The target is a DJ-1/PfpI family protein from Betaproteobacteria.

Target sequence: MKPLTWILAAVCLLTGAVCNADSKQKVRVAFVISDGFDLIDFAGPWEVFQDVMLGPANDDMDMPYELYTVSSSQSAVTSSGGARVVPQYTLDDAPRPDLIVIGAQSDNGAKLLAWLGSQHASRVTIMSVCTGARKLALAGLLDGKPATSHHEYLTEFQKKFPQVRWQASRRYVRSDETIYTAAGLTSGIDLALHLVATRFGAQVAQRTADYIEYRGDGWKEAD

Starting nanobody, numbered sequentially along the chain: QVQLVESGGGLVQAGDSLRLACAASGITSLIQFIGWFRQAPGKEREYIARIDVNRGITYYADSVKGRYTISRDNAKNTAYLQMNSLKPEDTANYYCAAKALNLATRRGERTTYWGQGTQVTVSS

Predicted structure:
Amino acid sequence: MKPLTWILAAVCLLTGAVCNADSKQKVRVAFVISDGFDLIDFAGPWEVFQDVMLGPANDDMDMPYELYTVSSSQSAVTSSGGARVVPQYTLDDAPRPDLIVIGAQSDNGAKLLAWLGSQHASRVTIMSVCTGARKLALAGLLDGKPATSHHEYLTEFQKKFPQVRWQASRRYVRSDETIYTAAGLTSGIDLALHLVATRFGAQVAQRTADYIEYRGDGWKEAD
Amino acid sequence: QVQLVESGGGLVQAGDSLRLACAASGITSLIQFIGWFRQAPGKEREYIARIDVNRGITYYADSVKGRYTISRDNAKNTAYLQMNSLKPEDTANYYCAAKALNLATRRGERTTYWGQGTQVTVSS
Repeated sequence: MKPLTWILAAVCLLTGAVCNADSKQKVRVAFVISDGFDLIDFAGPWEVFQDVMLGPANDDMDMPYELYTVSSSQSAVTSSGGARVVPQYTLDDAPRPDLIVIGAQSDNGAKLLAWLGSQHASRVTIMSVCTGARKLALAGLLDGKPATSHHEYLTEFQKKFPQVRWQASRRYVRSDETIYTAAGLTSGIDLALHLVATRFGAQVAQRTADYIEYRGDGWKEAD
Repeated sequence: QVQLVESGGGLVQAGDSLRLACAASGITSLIQFIGWFRQAPGKEREYIARIDVNRGITYYADSVKGRYTISRDNAKNTAYLQMNSLKPEDTANYYCAAKALNLATRRGERTTYWGQGTQVTVSS
């Protein structure tokens, strides 16, 4: 089989191996999970990023995000509500990410905190959801910076981390050039959409919000 | 991992209708979208339409909105493109494409699989 019109198009259009399928760098997003993880802190931003489609108004199928889970081991982890997820990578073998998502979860261990510090030093962007900000505060990454968390934890965090400028009544806060902290649960959806808007523009973020039927507009707020 | 075969192309007169089919095989449960593109000689490939396989939601390029309809038959793993009121400028090679999760990696990588194309020629 060898229609000449086809051979020319097929080699270039079958883009996976040869043509420019690999010329666009994907945005790698590492989702840190451990036992007790809050399901929507993980799944909310995951759904947002996985459903982003770039391209002209004609809805081409250019999907720029690659998503993966990271934990201290590859043993299954259990959410606070009982859902079980098997992590794809450990802290030792995860590919270098462009963005880290970390929500409420049990791990406050030294290995995680050192990993977060190392990633921040390498200019990896970190977003926390809910009490995920505790990990960033424990790692010293929020000292002297504005931040937020789940509203019920802000009084405790003001006492425990007095060097952090905790802000109430914010869906999310830009803590520095590469750190963002979101409030509880669905605030992570707003922050994920906000980061999509920052990287790819408000029209892409709005299209993503419409696709997932998310009616909230908190992602439009200034960070 | 996913193979696509288009059919239904041919020569028709302006104003006619034509129905293209895209039969998918392989690991079809991981397909998220099936779409149609076309490429006229000397032009860039143009997106036409896509369908979200799981949700059934359809999307259309402005150039074909109102004239083309995409649909699918899950039992046959086949997507269809119904093209009505065809014009000579619709003459092109029509390609089916599928965006599917790639299980060869431990990342959420999605790969676009393409069919070989089917020619549609609309004469005046």

All structures and outcomes here were predicted by computer, and none was measured in an experiment.

The first variant carried R55K in the binder's CDR2, where the arginine had rested against the target's Y211. Computed binding stayed about level, and the starting design remained the incumbent. The lysine formed salt bridges with E47 and D51, two acids on a target helix, while the binder's K99 came close to the target's like-charged K26. Exposed salt bridges often gain little over contact with water, which may explain the even trade.

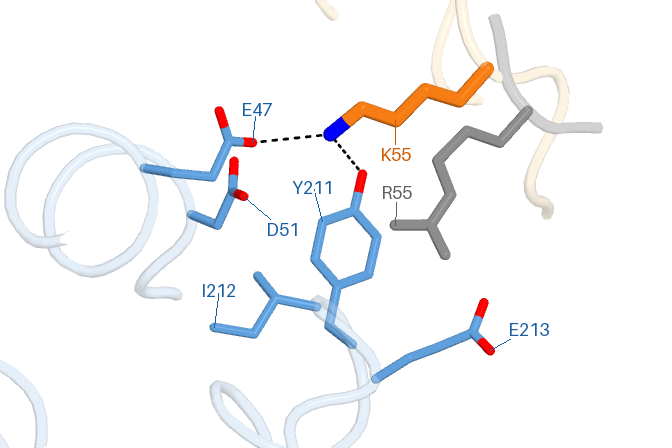
R55K is shown with the target's E47, D51 and Y211, with the old side chain in gray, the new one in orange and target residues in blue. Each close-up shows one of several predicted models, with close polar atoms joined by dashes; the text goes by what most predictions agree on, which may be fewer bonds.

In CDR3, R110D replaced an arginine that lay against the target's M63. The swap was expected to hurt and was not kept. The model could not place the aspartate with confidence, so any reason is tentative. A short acid lacks arginine's long hydrocarbon stem for covering a methionine, and it may also be unwelcome near a surface already rich in acids.

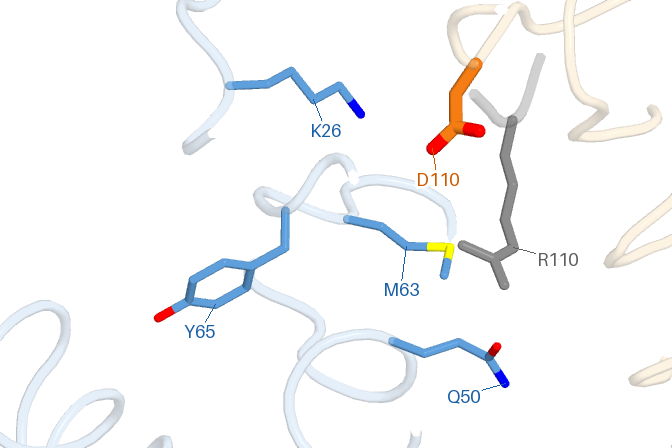
R110D is shown with the target's K26, Q50, M63 and Y65.

The binder's R50, in CDR2, touched the target's M53 and M61 and formed a salt bridge with D59, all in one target loop. When it was swapped in R50Q, computed binding scarcely moved, and the incumbent stood. The glutamine's position was uncertain. The result hinted that the charge was dispensable here, without showing what took the place of the arginine's contacts.

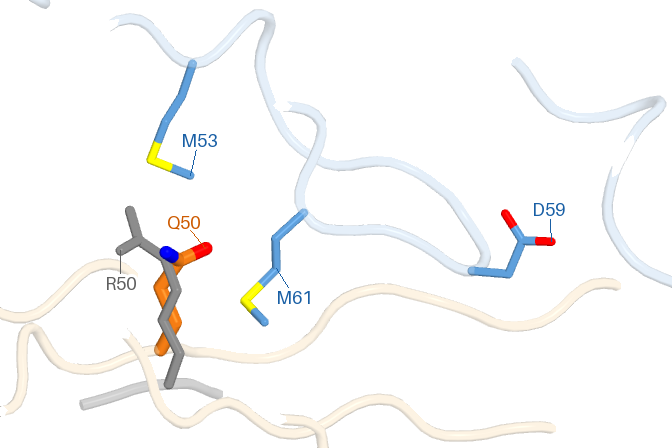
R50Q is shown with the target's M53, D59 and M61.

R107P altered a CDR3 arginine in mixed surroundings. It paired with the target's E66 and leaned on Y68, Y89 and P95, but it also sat near the positive R28. By the model, the variant was about as likely to bind as the incumbent, and it was set aside. The pose shifted, leaving the proline against the target's Q88 and Y89. The neighbouring binder residue R106 lost its salt bridge to D93 and a hydrogen bond to the Q88 backbone, and itself ended up near R28. Any relief from removing one repulsion was probably offset by these changes.

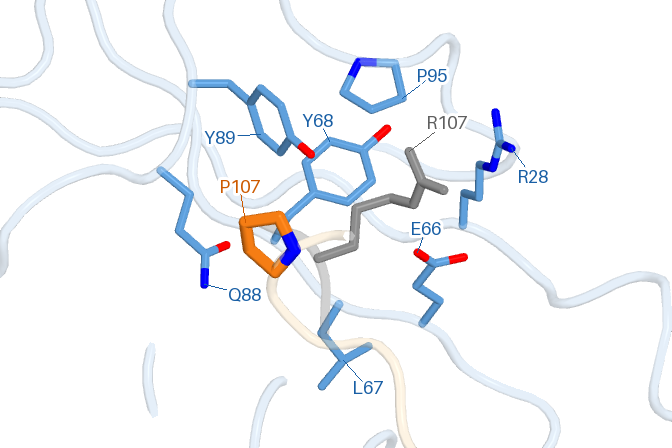
R107P is shown with the target's R28, E66, Y68, Q88 and Y89.

Two swaps came together in the next variant, L30S in CDR1 and G108Q in CDR3. The leucine had no stable contact with the target, whereas the glycine made a main-chain hydrogen bond with L67 on a target strand. Computed binding went up, and this variant became the incumbent. The pose moved, and Q108 settled against L67, while S30 still made no lasting contact. Glutamine offers more surface than glycine and makes a loop less flexible, but neither swap was tried alone, so the gain belonged to the pair.

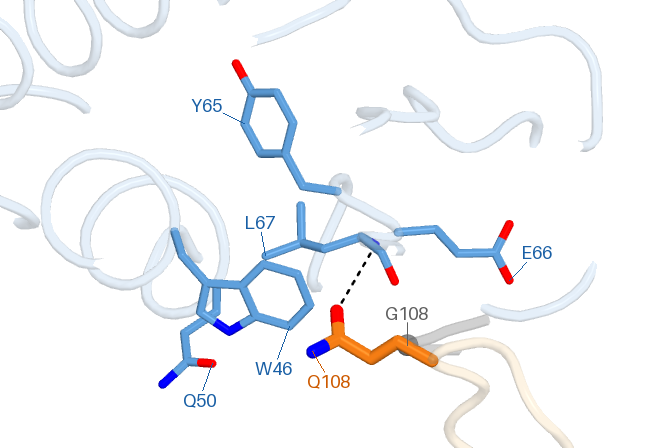
G108Q is shown with the target's W46, Q50, Y65, E66 and L67.

On that background came R107I. The binder's arginine was still bridging to the target's E66 and touching Y68, with R28 close by. This swap was expected to help, and it was carried forward. The isoleucine nestled against R28, E66 and Y68, and the binder's R110 gained a hydrogen bond to the backbone of the target's Y65. The site seemed to suit a nonpolar group that could cover the tyrosine and the stems of the two charged residues. Removing the charge was probably not the whole story, since proline had done that without benefit in the earlier background.

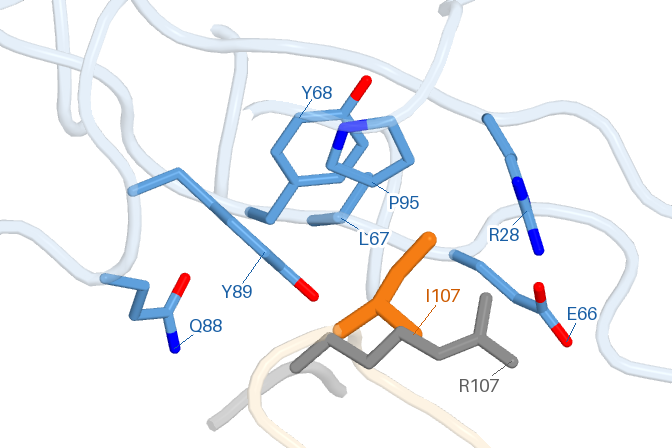
R107I is shown with the target's R28, E66 and Y68.

K99R exchanged one positive residue for another in CDR3, where the lysine lay along the target's M61. Computed binding fell sharply, so the lysine stayed. The arginine touched both M61 and M63 and hydrogen-bonded to the M61 backbone, but it also approached the target's K26. That repulsion may have contributed, as may the difficulty of fitting a broad, flat guanidinium group where a compact amine had been.

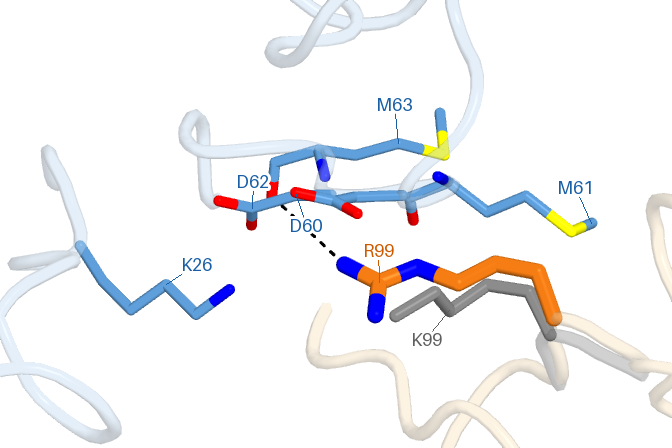
K99R is shown with the target's K26, M61 and M63.

The same lysine, with its contact to the target's M61, was replaced in K99P. The model rated this variant less likely to bind, and it was dropped. Proline reached M61 and M63, but contacts changed well beyond it. The binder's R55 traded its salt bridge with D51 for a hydrogen bond to Y211, Q108 left E66, and R110 lost its bond to the Y65 backbone. A rigid residue near the base of CDR3 may have reshaped the loop. With both arginine and proline falling short, neither positive charge nor methionine contact alone appeared sufficient at this position.

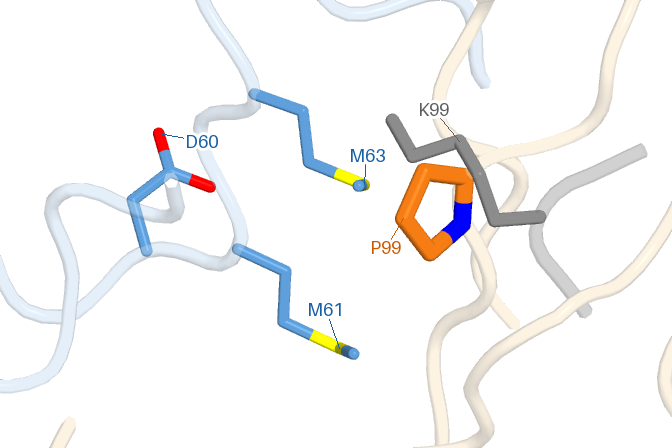
K99P is shown with the target's D60, M61 and M63.

In CDR1, F33L removed an aromatic ring that sat against the target's M53 and M63. The variant was more likely to bind, by the model, and took over as the incumbent. The leucine contacted M61 instead, and the binder's D52 gained a close contact with the target's Y211. A smaller side chain that was still hydrophobic plausibly let the methionine-rich loop and CDR2 fit together more comfortably.

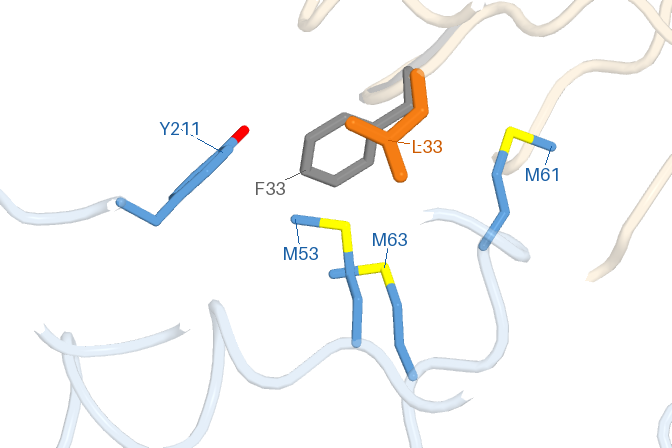
F33L is shown with the target's M53, M61, M63 and Y211.

The binder's I57, in CDR2, lay against the helical target residue Y211, and I57F put an aromatic ring there. The swap was expected to hurt badly and was rejected. Phenylalanine still touched Y211, but the binder's D52 no longer nestled against the tyrosine. New contacts elsewhere, including a salt bridge from the binder's R50 to the target's D60, did not compensate. The larger ring may have crowded the residues around Y211, though the contacts did not fully explain so large a loss.

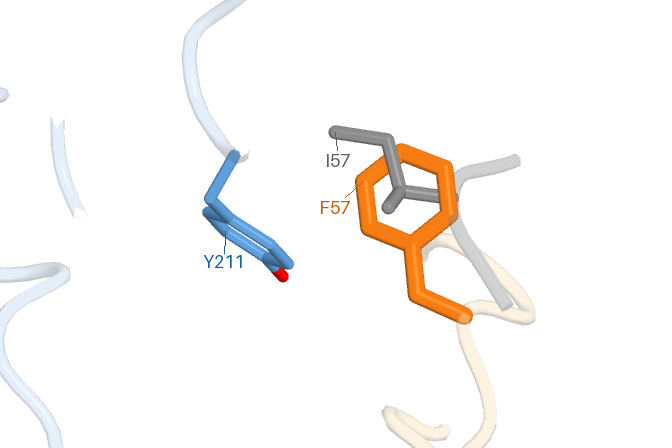
I57F is shown with the target's Y211.

I107V and R110F were then made together in CDR3. The isoleucine had covered the target's R28, E66 and Y68, and the arginine had touched M63 while bonding to the Y65 backbone. Computed binding dropped steeply, and neither swap was retained. Valine kept E66 and Y68 and reached Y89, but lost R28. Phenylalanine kept M63, but its ring could not supply the hydrogen bond, and the binder's Q108 also came away from E66. The grip along the target strand had apparently loosened, although the cost could not be divided between the swaps.

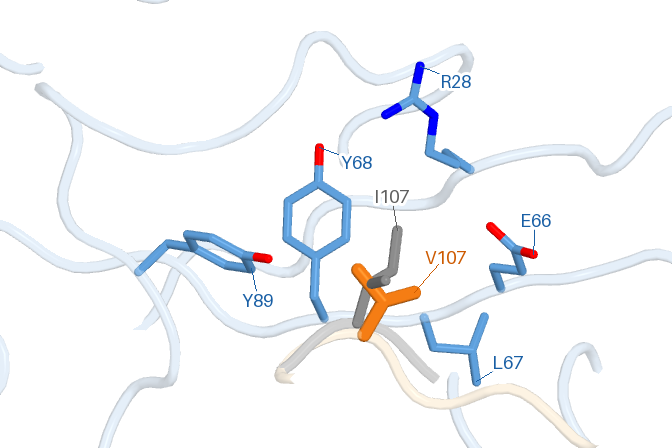
I107V is shown with the target's R28, E66, Y68 and Y89.

Another variant combined D52N in CDR2 with K99L in CDR3. The aspartate had both touched and hydrogen-bonded to the target's Y211. In this incumbent, the lysine formed a salt bridge with the target's D22, bonded to the M61 backbone and lay along M61. By the model, the pair was far less likely to bind, and the incumbent held. In a shifted pose, N52 kept only the hydrogen bond, while L99 touched M61 and M63 but made neither polar link. The binder's Y47 and R50 also lost D59 and M61, respectively. Losing the lysine's anchors was a plausible cause, but the asparagine could have shared the blame.

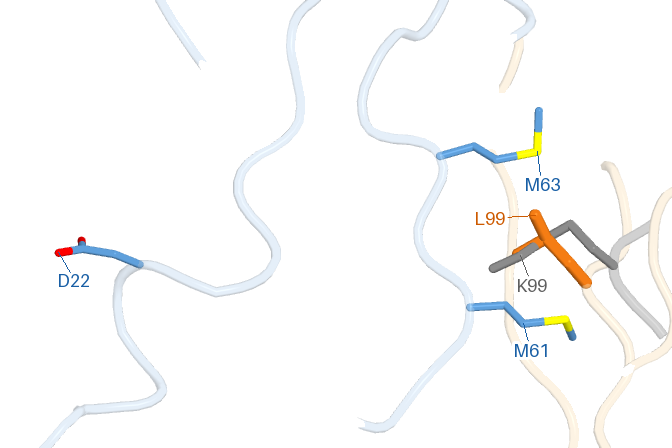
K99L is shown with the target's D22, M61 and M63.

L33I changed only the branching of the CDR1 side chain that rested on the target's M61. Computed binding went down by a wide margin, and leucine was kept. Isoleucine touched M53, M61 and M63, yet the binder's Y47 and R50 both lost M61, and D52 lost its close fit against Y211. Branching next to the backbone may have nudged the target loop away from these neighbours. Like phenylalanine, isoleucine reached more methionines than leucine and fared worse, which suggested that shape mattered more than reach.

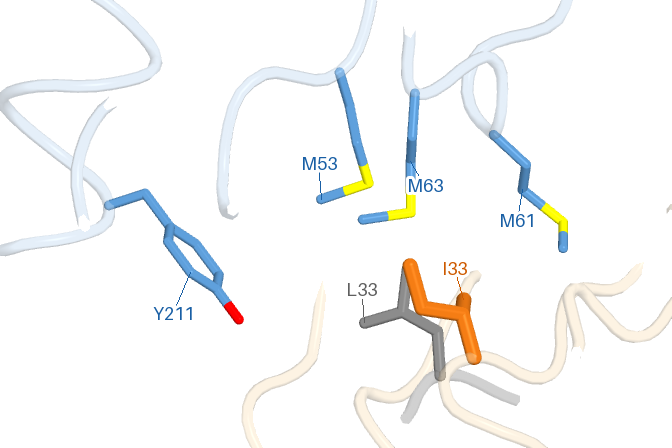
L33I is shown with the target's M53, M61 and M63.

K99H and R110H placed two histidines in CDR3. They replaced the lysine that held the target's D22 and M61, and the arginine that held M63 and the Y65 backbone. Together they were expected to hurt severely, and both were discarded. H99 lay against D62 and M63, and H110 still touched M63, but the salt bridge and both hydrogen bonds to the target backbone were gone. Histidine is shorter and mostly uncharged at neutral pH, so it probably could not reproduce those links. The separate cost of each swap was unknown.

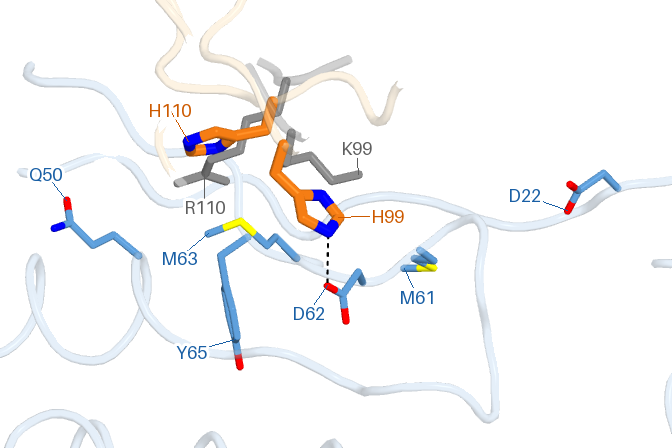
K99H and R110H are shown with the target's D22, M61, D62, M63 and Y65.

R50H revisited the CDR2 arginine, which now touched the target's M53 and M61 without a salt bridge. Computed binding declined, and the arginine stayed. Histidine kept both methionine contacts, but the pose shifted. The binder's framework residue Y47 left D59 and M61 for P56, and D52 lost its snug contact with the target's Y211. Since flexible, neutral glutamine had been tolerated in the starting design, the stiff ring seemed a likelier cause than the lost charge, although the backgrounds differed.

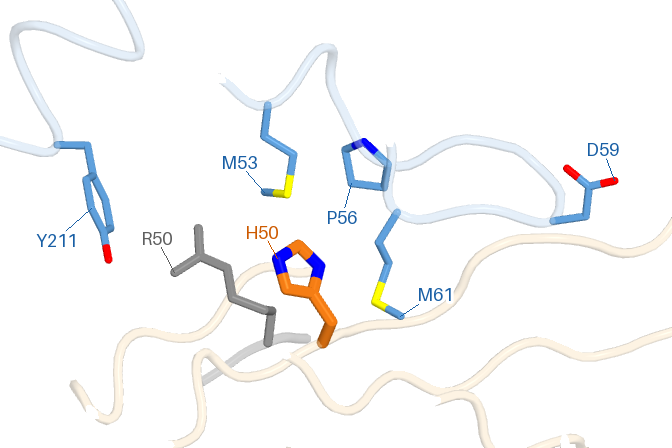
R50H is shown with the target's M53, P56, D59, M61 and Y211.

The best design overall carried L30S, F33L, R107I and G108Q. By the model, it was far more likely to bind than the starting nanobody, and its interface was predicted with confidence.

Final sequence: QVQLVESGGGLVQAGDSLRLACAASGITSSIQLIGWFRQAPGKEREYIARIDVNRGITYYADSVKGRYTISRDNAKNTAYLQMNSLKPEDTANYYCAAKALNLATRIQERTTYWGQGTQVTVSS

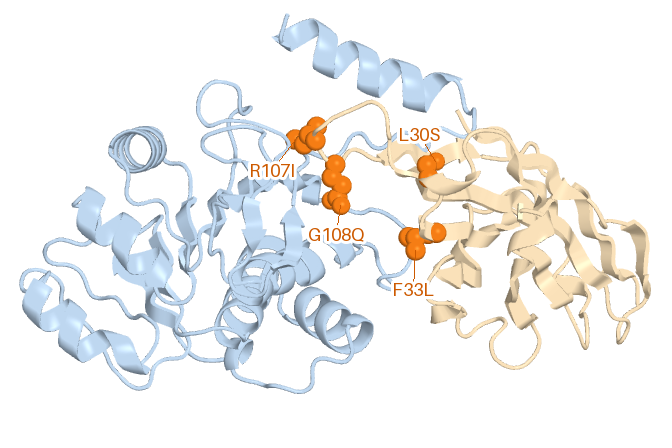
The whole final complex is shown with the target in pale blue, the binder in pale orange and the side chains that differ from the start as orange spheres.

The predictions favor a binder that holds three parts of this target. Along the strand around E66, L67 and Y68, they favor a nonpolar isoleucine at binder position 107 and main-chain pairing with L67 from position 108, where glutamine arrived together with S30. On either side, R110 bonds to the target's Y65 backbone, and R106 engages Q88, Y89 and D93.

At the target loop bearing M53, M61 and M63, the model prefers leucine at binder position 33, supported by Y47 and a flexible side chain at 50. It also prefers lysine at 99, whose stem lies along M61 while its amine reaches D22 and the M61 backbone. Around the target's Y211, the favored arrangement is D52 for a hydrogen bond and I57 for nonpolar contact, with a long positive residue at 55 facing E47 and D51.

The predictions argue against rings at binder positions 33, 50 and 57, isoleucine at 33, an acid at 110, and arginine or proline at 99. They also caution against placing a positive charge beside the target's R28, and against trading the polar links of K99 and R110 for more methionine contact.